# Antibody Fv variants against xanthine phosphoribosyltransferase

Target, xanthine phosphoribosyltransferase: MYDKNFVSMDQMPVIVSDLVSDIDEAGISPKVIIAISKGGLIPATMISYYYDCPIVTYDPVEDCFSTNNDISSECIIVDDVIDTGNTVNSVISLLEDEFFFTKEDISRIRVASIFATRNNTIVDFYHDEISYHDSVSFEFKQFI

Starting Fv, numbered sequentially along each chain: VH: QITLKESGPTLVKPTQTLTLTCTFSGFSLSTRLIGVSWIRQPPGKALEWLASILAEDNVDYNPSLKSRLTVTKDTSKNQVVLTMTNMDPVDTATYYCARADKNIFDYWGQGTLVTVSS VL: DIQMTQSPSSLSTSVGDRVTITCRASQDIDYELAWYQQKPGKAPKLLIYDATTLQSGVASRFSGSGSGTDFTFTISSLQPEDVATYFCQQYYARPLTFGQGTKLEIK

Here is the predicted structure of the unmutated complex.
Amino acid sequence: MYDKNFVSMDQMPVIVSDLVSDIDEAGISPKVIIAISKGGLIPATMISYYYDCPIVTYDPVEDCFSTNNDISSECIIVDDVIDTGNTVNSVISLLEDEFFFTKEDISRIRVASIFATRNNTIVDFYHDEISYHDSVSFEFKQFI
Amino acid sequence: QITLKESGPTLVKPTQTLTLTCTFSGFSLSTRLIGVSWIRQPPGKALEWLASILAEDNVDYNPSLKSRLTVTKDTSKNQVVLTMTNMDPVDTATYYCARADKNIFDYWGQGTLVTVSS
Amino acid sequence: DIQMTQSPSSLSTSVGDRVTITCRASQDIDYELAWYQQKPGKAPKLLIYDATTLQSGVASRFSGSGSGTDFTFTISSLQPEDVATYFCQQYYARPLTFGQGTKLEIK
Repeated sequence: MYDKNFVSMDQMPVIVSDLVSDIDEAGISPKVIIAISKGGLIPATMISYYYDCPIVTYDPVEDCFSTNNDISSECIIVDDVIDTGNTVNSVISLLEDEFFFTKEDISRIRVASIFATRNNTIVDFYHDEISYHDSVSFEFKQFI
Repeated sequence: QITLKESGPTLVKPTQTLTLTCTFSGFSLSTRLIGVSWIRQPPGKALEWLASILAEDNVDYNPSLKSRLTVTKDTSKNQVVLTMTNMDPVDTATYYCARADKNIFDYWGQGTLVTVSS
Repeated sequence: DIQMTQSPSSLSTSVGDRVTITCRASQDIDYELAWYQQKPGKAPKLLIYDATTLQSGVASRFSGSGSGTDFTFTISSLQPEDVATYFCQQYYARPLTFGQGTKLEIK
């Protein structure tokens, strides 16, 4: 039984405010937010409103985007929790294969999450670090 | 056998629109990772990449020319069409189409010389 | 834009000689470089990609080396059919850019 990290709906504005502050301090101005479905949708939507930019959803089951419109290397990939980064790597592979992203394009991509595990190397912006033994729960996932 | 061939006018007047067609065989644009690119070479100068089109109608344009270029495809005819507006004498070049394996060009057409003069 | 500078611009040498052509990028492009051959009046032909990998069906006398900013293309023993213009291309960043080419002739 590990320490439990619970995120309430009331905490989300504060968490996202801190994330966009960190993104702004890094000098990043995204042209699109890529949300990893479904866990990334709420934080990605909030970030997209802050930057007034499009949101595109990635479906990890079908390995596809909701639309090919608005795809740009000036993007932030968003999920709720990033452990291994396998899903992020799948997004990057899709961008290389179907959008001919160059190595320079890939270097512009940024990754954000609410939680990241300590051994991840792919997340640029996160609210808090967790160990792989930690449990995480989000109020927005617990309805029904 | 993979082949590509450029066709279209060889003489264009300044301000006119150039339309070139690339007709290819031996591969399909429905294949992931495969595209068709337009590349030109002014006389005595380096090759210049113009645009690439991929299977999903994803088109990548050279930023310096993006406002003048349109690339479309007709998969049923194995054709890719380049349209370049407001032609100028500096656009005189040999125009090539090539198969793109991502951003590497493994098969090229023979090219067509387009001269822009009054 | 990444400029690709080739040297020499032309080269005249003898059958059997070793030929070396260089390509320098204006910034680090890792290994994202290809080499092409174009014979007069003919379509360009891909010889080498990823700086060192020989394209299928290309003769083993052709080779490439280098990474970062400095790249070398070598013909170990020049053959009569190797008379052509050779050029490099980077694909590290958009726009994709080419060297001006090196014209190779036989004495």

All structures and effects on binding described here were computed rather than measured, and they may be mistaken.

## Light-chain R94L

Light-chain R94L, in CDR-L3, was strongly disfavored by the calculation relative to the starting design. The arginine had formed a salt bridge with target D105, although it also lay near the like charge of target R108. The leucine candidate could not be placed reliably on the target. Losing the salt bridge probably outweighed any relief from repulsion.

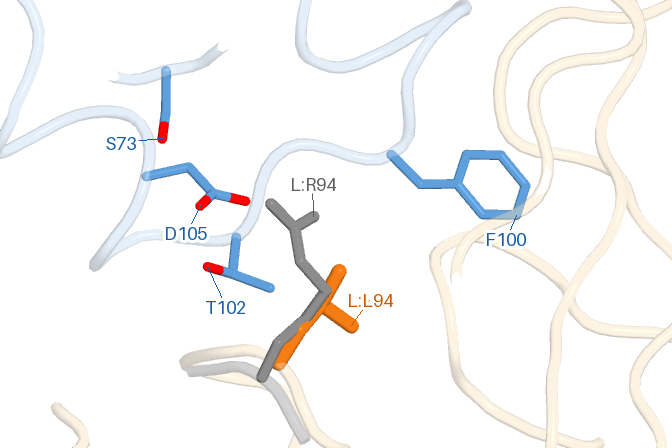
Light-chain R94L overlaid on the starting pose, with the old side chain in gray, the new one in orange and target S73, F100, T102 and D105 in blue. Only one of the repeated predictions is pictured each time, with dashes for its possible hydrogen bonds; only those that persist from model to model count as bonds in the text.

## Light-chain A93R

The neighboring mutation, light-chain A93R, was predicted to impair binding severely. Alanine had rested against target E104, whereas arginine left the binding mode uncertain. Although arginine can pair with glutamate, this position may have had too little room for so long a side chain.

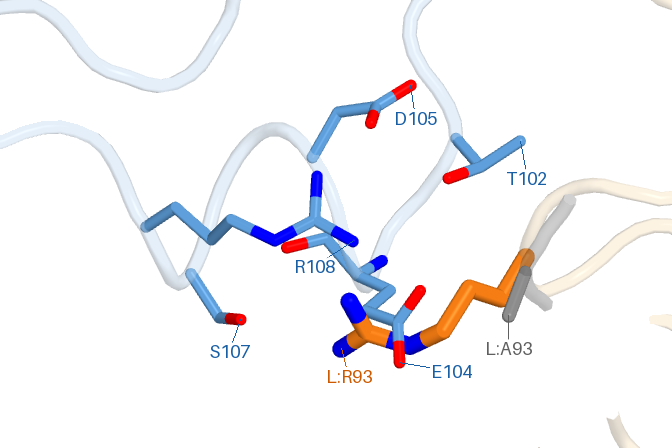
Light-chain A93R overlaid on the starting pose near target E104, D105 and R108.

## Light-chain Y92D

Light-chain Y92D, also in CDR-L3, was computed to be highly unfavorable. The tyrosine had packed against target K103 and E104 while its backbone hydrogen-bonded to target T102, K103 and E104. No dependable complex emerged with aspartate. Because aspartate retains the same backbone groups, the loss of side-chain packing was a plausible cause.

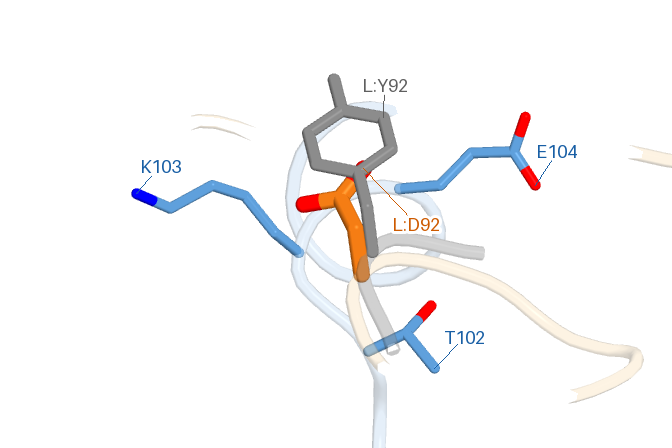
Light-chain Y92D overlaid on the starting pose beside target T102, K103 and E104.

## Heavy-chain G35M

In CDR-H1, heavy-chain G35M was expected to hurt binding greatly. Glycine had only grazed target F100, and the methionine candidate had no well-defined position on the target. The absence of a side chain may have left space that the target's aromatic ring needed.

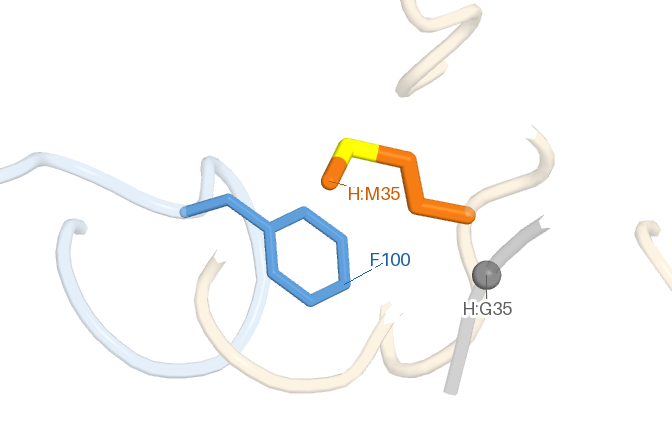
Heavy-chain G35M and target F100.

## Heavy-chain K102R

The calculation disfavored heavy-chain K102R, in CDR-H3, though less sharply than the preceding mutations. Lysine had made a salt bridge with target D97. Arginine preserved the charge yet gave no trustworthy bound structure, suggesting that the size or shape of the charged group also mattered.

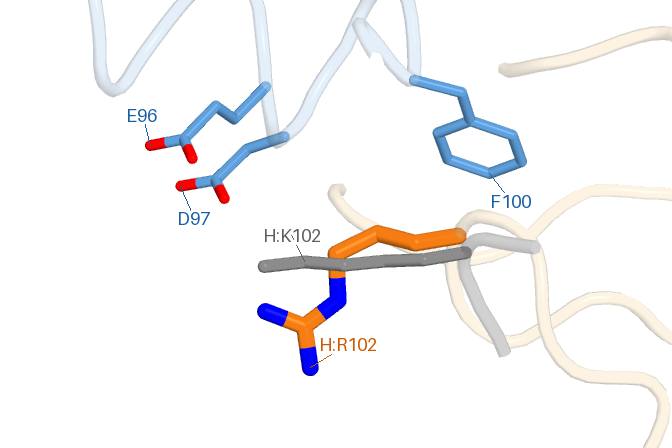
Heavy-chain K102R with target E96, D97 and F100.

## Heavy-chain E56N

Heavy-chain E56N, in CDR-H2, was predicted to improve binding substantially, and this candidate replaced the starting design as the current lead. Glutamate had made only marginal contact with target N68 and E98, whereas asparagine hydrogen-bonded to the E98 backbone. Heavy-chain N58 lost its own bond to that backbone, and heavy-chain K102 gained packing against target D97. With one hydrogen bond exchanged for another, part of the benefit probably came from removing a negative charge beside an acidic stretch of the target.

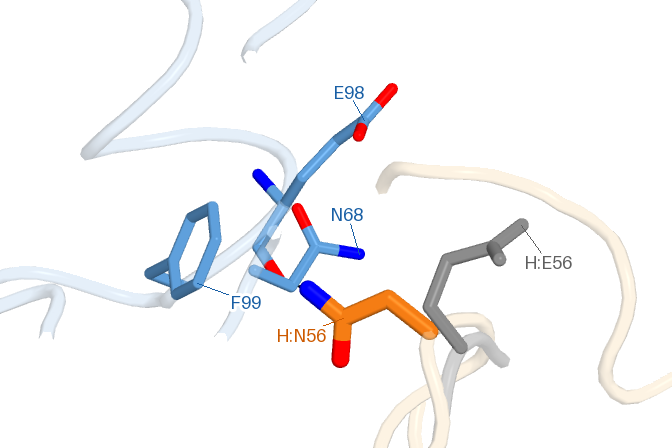
Heavy-chain E56N with target N68, E98 and F99.

## Light-chain R94Y

Compared with the current lead, light-chain R94Y was computed to be very unfavorable. In that lead, the arginine both paired with target D105 and hydrogen-bonded to the backbone of target F100. The tyrosine candidate could not be positioned with confidence. Tyrosine can donate a hydrogen bond, but it presumably could not compensate for the missing charge.

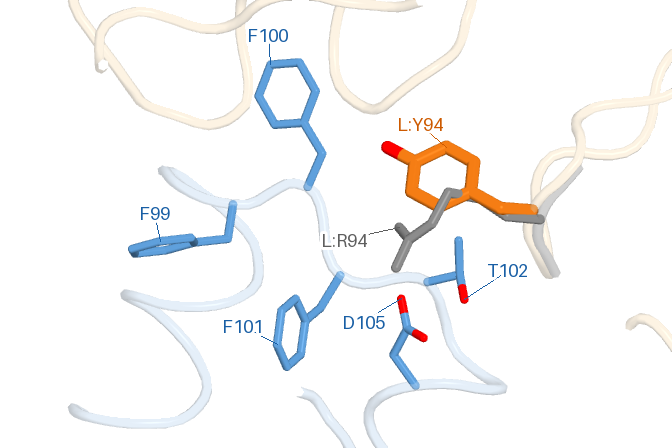
Light-chain R94Y overlaid on the earlier pose near target F100, T102 and D105.

## Light-chain Y92K

Light-chain Y92K was heavily disfavored by the calculation. Tyrosine had lain against target K103 and E104, with backbone hydrogen bonds to target T102 and E104, while lysine produced no reliable arrangement. The similar results for aspartate and lysine pointed to a need for the aromatic ring's packing surface, which neither charged residue supplied.

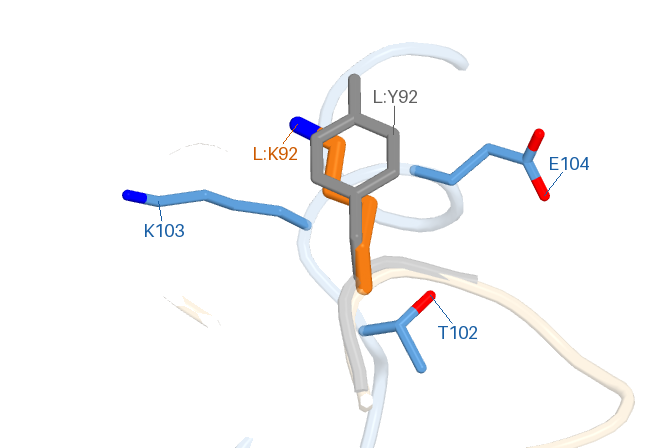
Light-chain Y92K overlaid on the earlier pose beside target T102, K103 and E104.

## Heavy-chain K102P

A large impairment of binding was predicted for heavy-chain K102P. The lysine had packed against target D97 and F100 in addition to its salt bridge with D97, and the proline complex was too uncertain to interpret. Proline removes the charge and restricts the backbone. Together with the arginine result, this suggested that the site suited a slender, flexible cation.

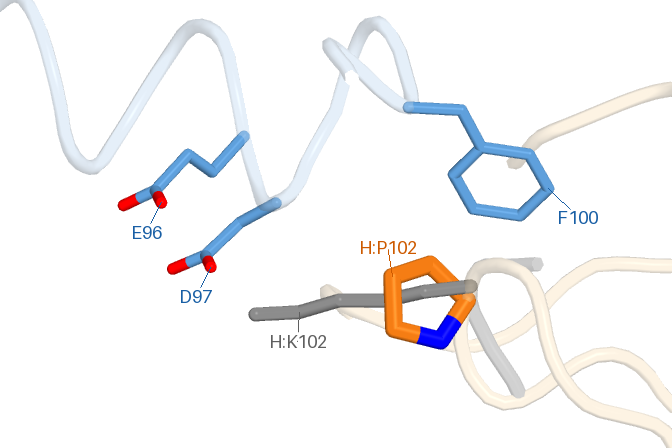
Heavy-chain K102P with target E96, D97 and F100.

## Heavy-chain G35I

Heavy-chain G35I was expected to hurt binding considerably. Isoleucine packed against target F100, which glycine had scarcely reached, but heavy-chain K102 lost its contact with the same residue. As with methionine, the added bulk may have prevented F100 from seating properly, so a new hydrophobic contact did not amount to a better fit.

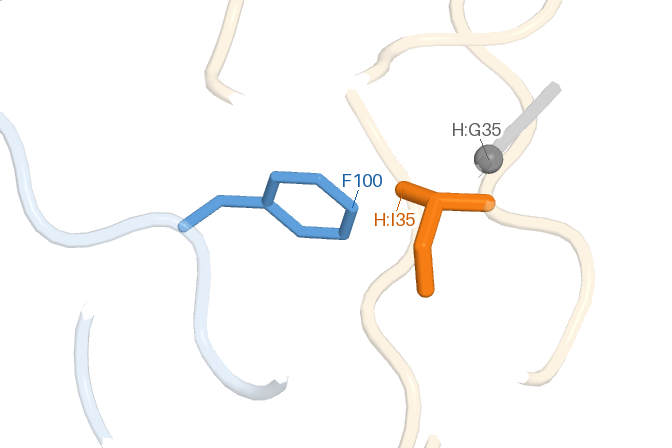
Heavy-chain G35I and target F100.

## Light-chain Y31K

The calculation favored light-chain Y31K, in CDR-L1, and the mutation joined heavy-chain E56N in the current lead. Tyrosine had only brushed target K103, and lysine made no persistent contact with the target. The contacts therefore did not explain the result, although longer-range attraction to this acidic target was one possibility.

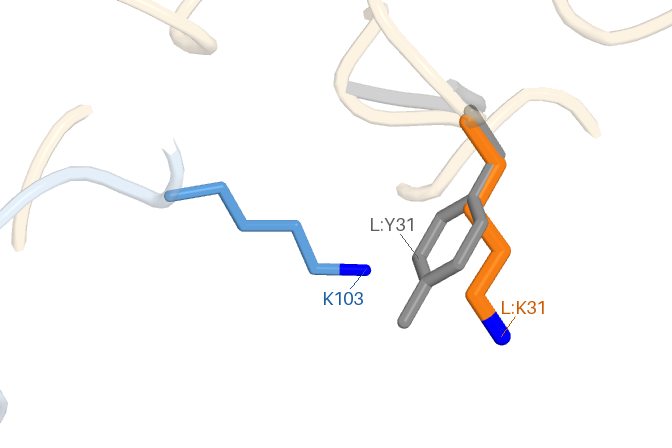
Light-chain Y31K and target K103.

## Light-chain R94N

Light-chain R94N was predicted to impair binding sharply. Arginine had provided the salt bridge to target D105, a hydrogen bond to the target F100 backbone and packing against target T102. Asparagine yielded no credible binding mode. Aliphatic, aromatic and small polar replacements had thus all fared poorly, consistent with a need for both reach and positive charge.

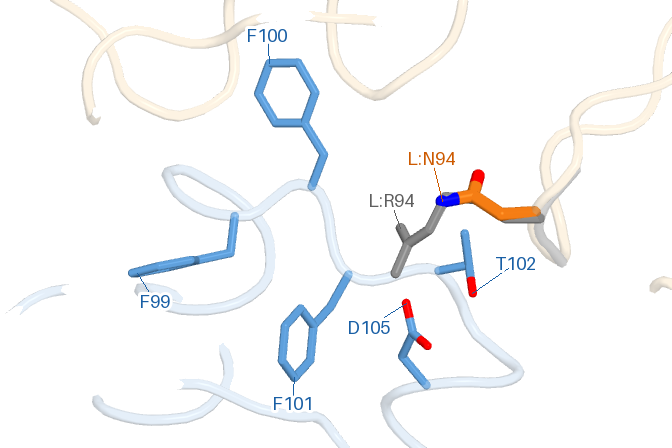
Light-chain R94N overlaid on the earlier pose near target F100, T102 and D105.

## Heavy-chain L33G

Heavy-chain L33G, in CDR-H1, was computed to be favorable and was carried into the current lead. Leucine had packed against target D97 and shared a backbone-to-backbone hydrogen bond with it, whereas glycine made only glancing contact with target D97 and F100. Elsewhere, heavy-chain R32 shifted its packing from target E98 to L94, heavy-chain L54 gained contact with target E98, and heavy-chain K102 gained contact with target E96. The smaller, more flexible residue may have let the surrounding loops settle more closely against the target helix.

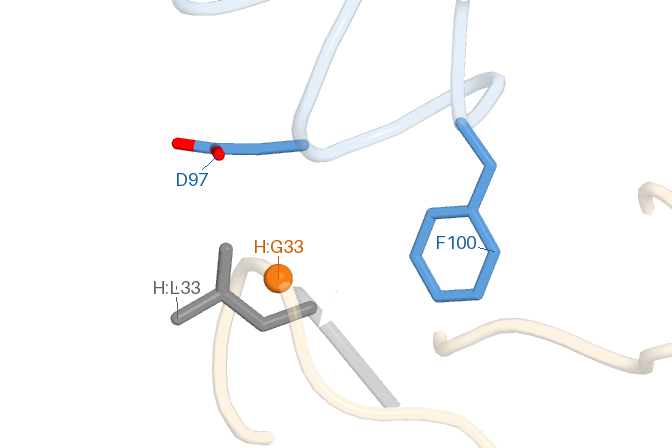
Heavy-chain L33G with target D97 and F100.

## Heavy-chain R32W

Heavy-chain R32W, in the same loop, was strongly disfavored by the calculation and was not retained. Arginine had formed salt bridges with target D63 and D97 and packed against target L94 and D97. Tryptophan kept the L94 contact and added packing and a hydrogen bond to target E98, but the salt bridges disappeared, as did the contact between heavy-chain K102 and target E96. Charge pairing appeared to matter more here than a broad aromatic surface.

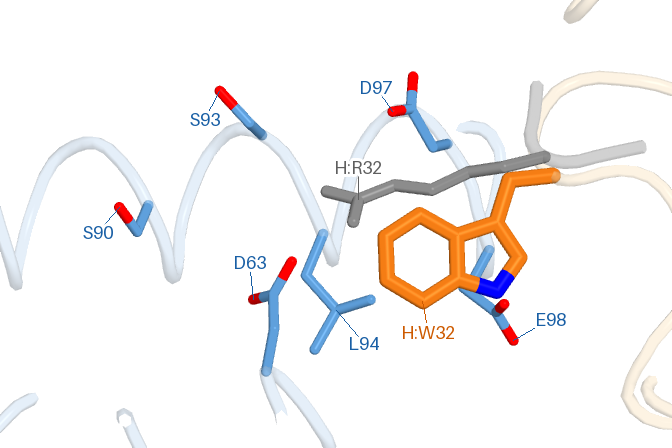
Heavy-chain R32W with target D63, L94, D97 and E98.

## Final design and interface preferences

The best candidate overall combined heavy-chain L33G/E56N with light-chain Y31K and was predicted to bind far better than the starting design.

Final sequence: VH: QITLKESGPTLVKPTQTLTLTCTFSGFSLSTRGIGVSWIRQPPGKALEWLASILANDNVDYNPSLKSRLTVTKDTSKNQVVLTMTNMDPVDTATYYCARADKNIFDYWGQGTLVTVSS VL: DIQMTQSPSSLSTSVGDRVTITCRASQDIDKELAWYQQKPGKAPKLLIYDATTLQSGVASRFSGSGSGTDFTFTISSLQPEDVATYFCQQYYARPLTFGQGTKLEIK

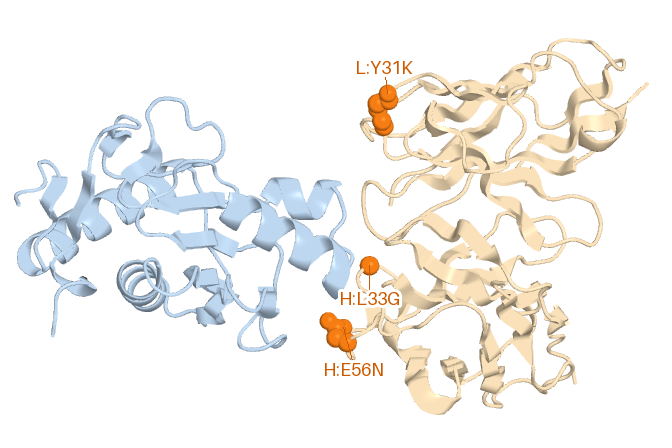
The whole final complex, with the target in pale blue, the Fv in pale orange and the sites of heavy-chain L33G/E56N and light-chain Y31K as orange spheres.

The predictions favored a binder that surrounded target F99 and F100 and matched the charges on either side. The clearest preferences were for arginine at heavy-chain 32, facing target D63 and D97; lysine at heavy-chain 102, facing target D97; and arginine at light-chain 94, facing target D105. Along target T102 to E104, an aromatic residue at light-chain 92 and a small one at light-chain 93 were preferred. The calculation also favored a neutral hydrogen-bond donor at heavy-chain 56, glycine at heavy-chain 33 and 35 and, for less clear reasons, lysine at light-chain 31.

In the modelled complex, heavy-chain S52, L54 and N58 packed around the two target phenylalanines, heavy-chain N103 hydrogen-bonded to the target F100 backbone, and light-chain D30 and E32 met target K103, although none of these binder positions was varied. The predictions argued against replacing the salt-bridging basic residues, even by exchanging lysine for arginine. They also argued against added bulk at heavy-chain 35 or light-chain 93, a charged residue at light-chain 92, and an acidic side chain beside target E98.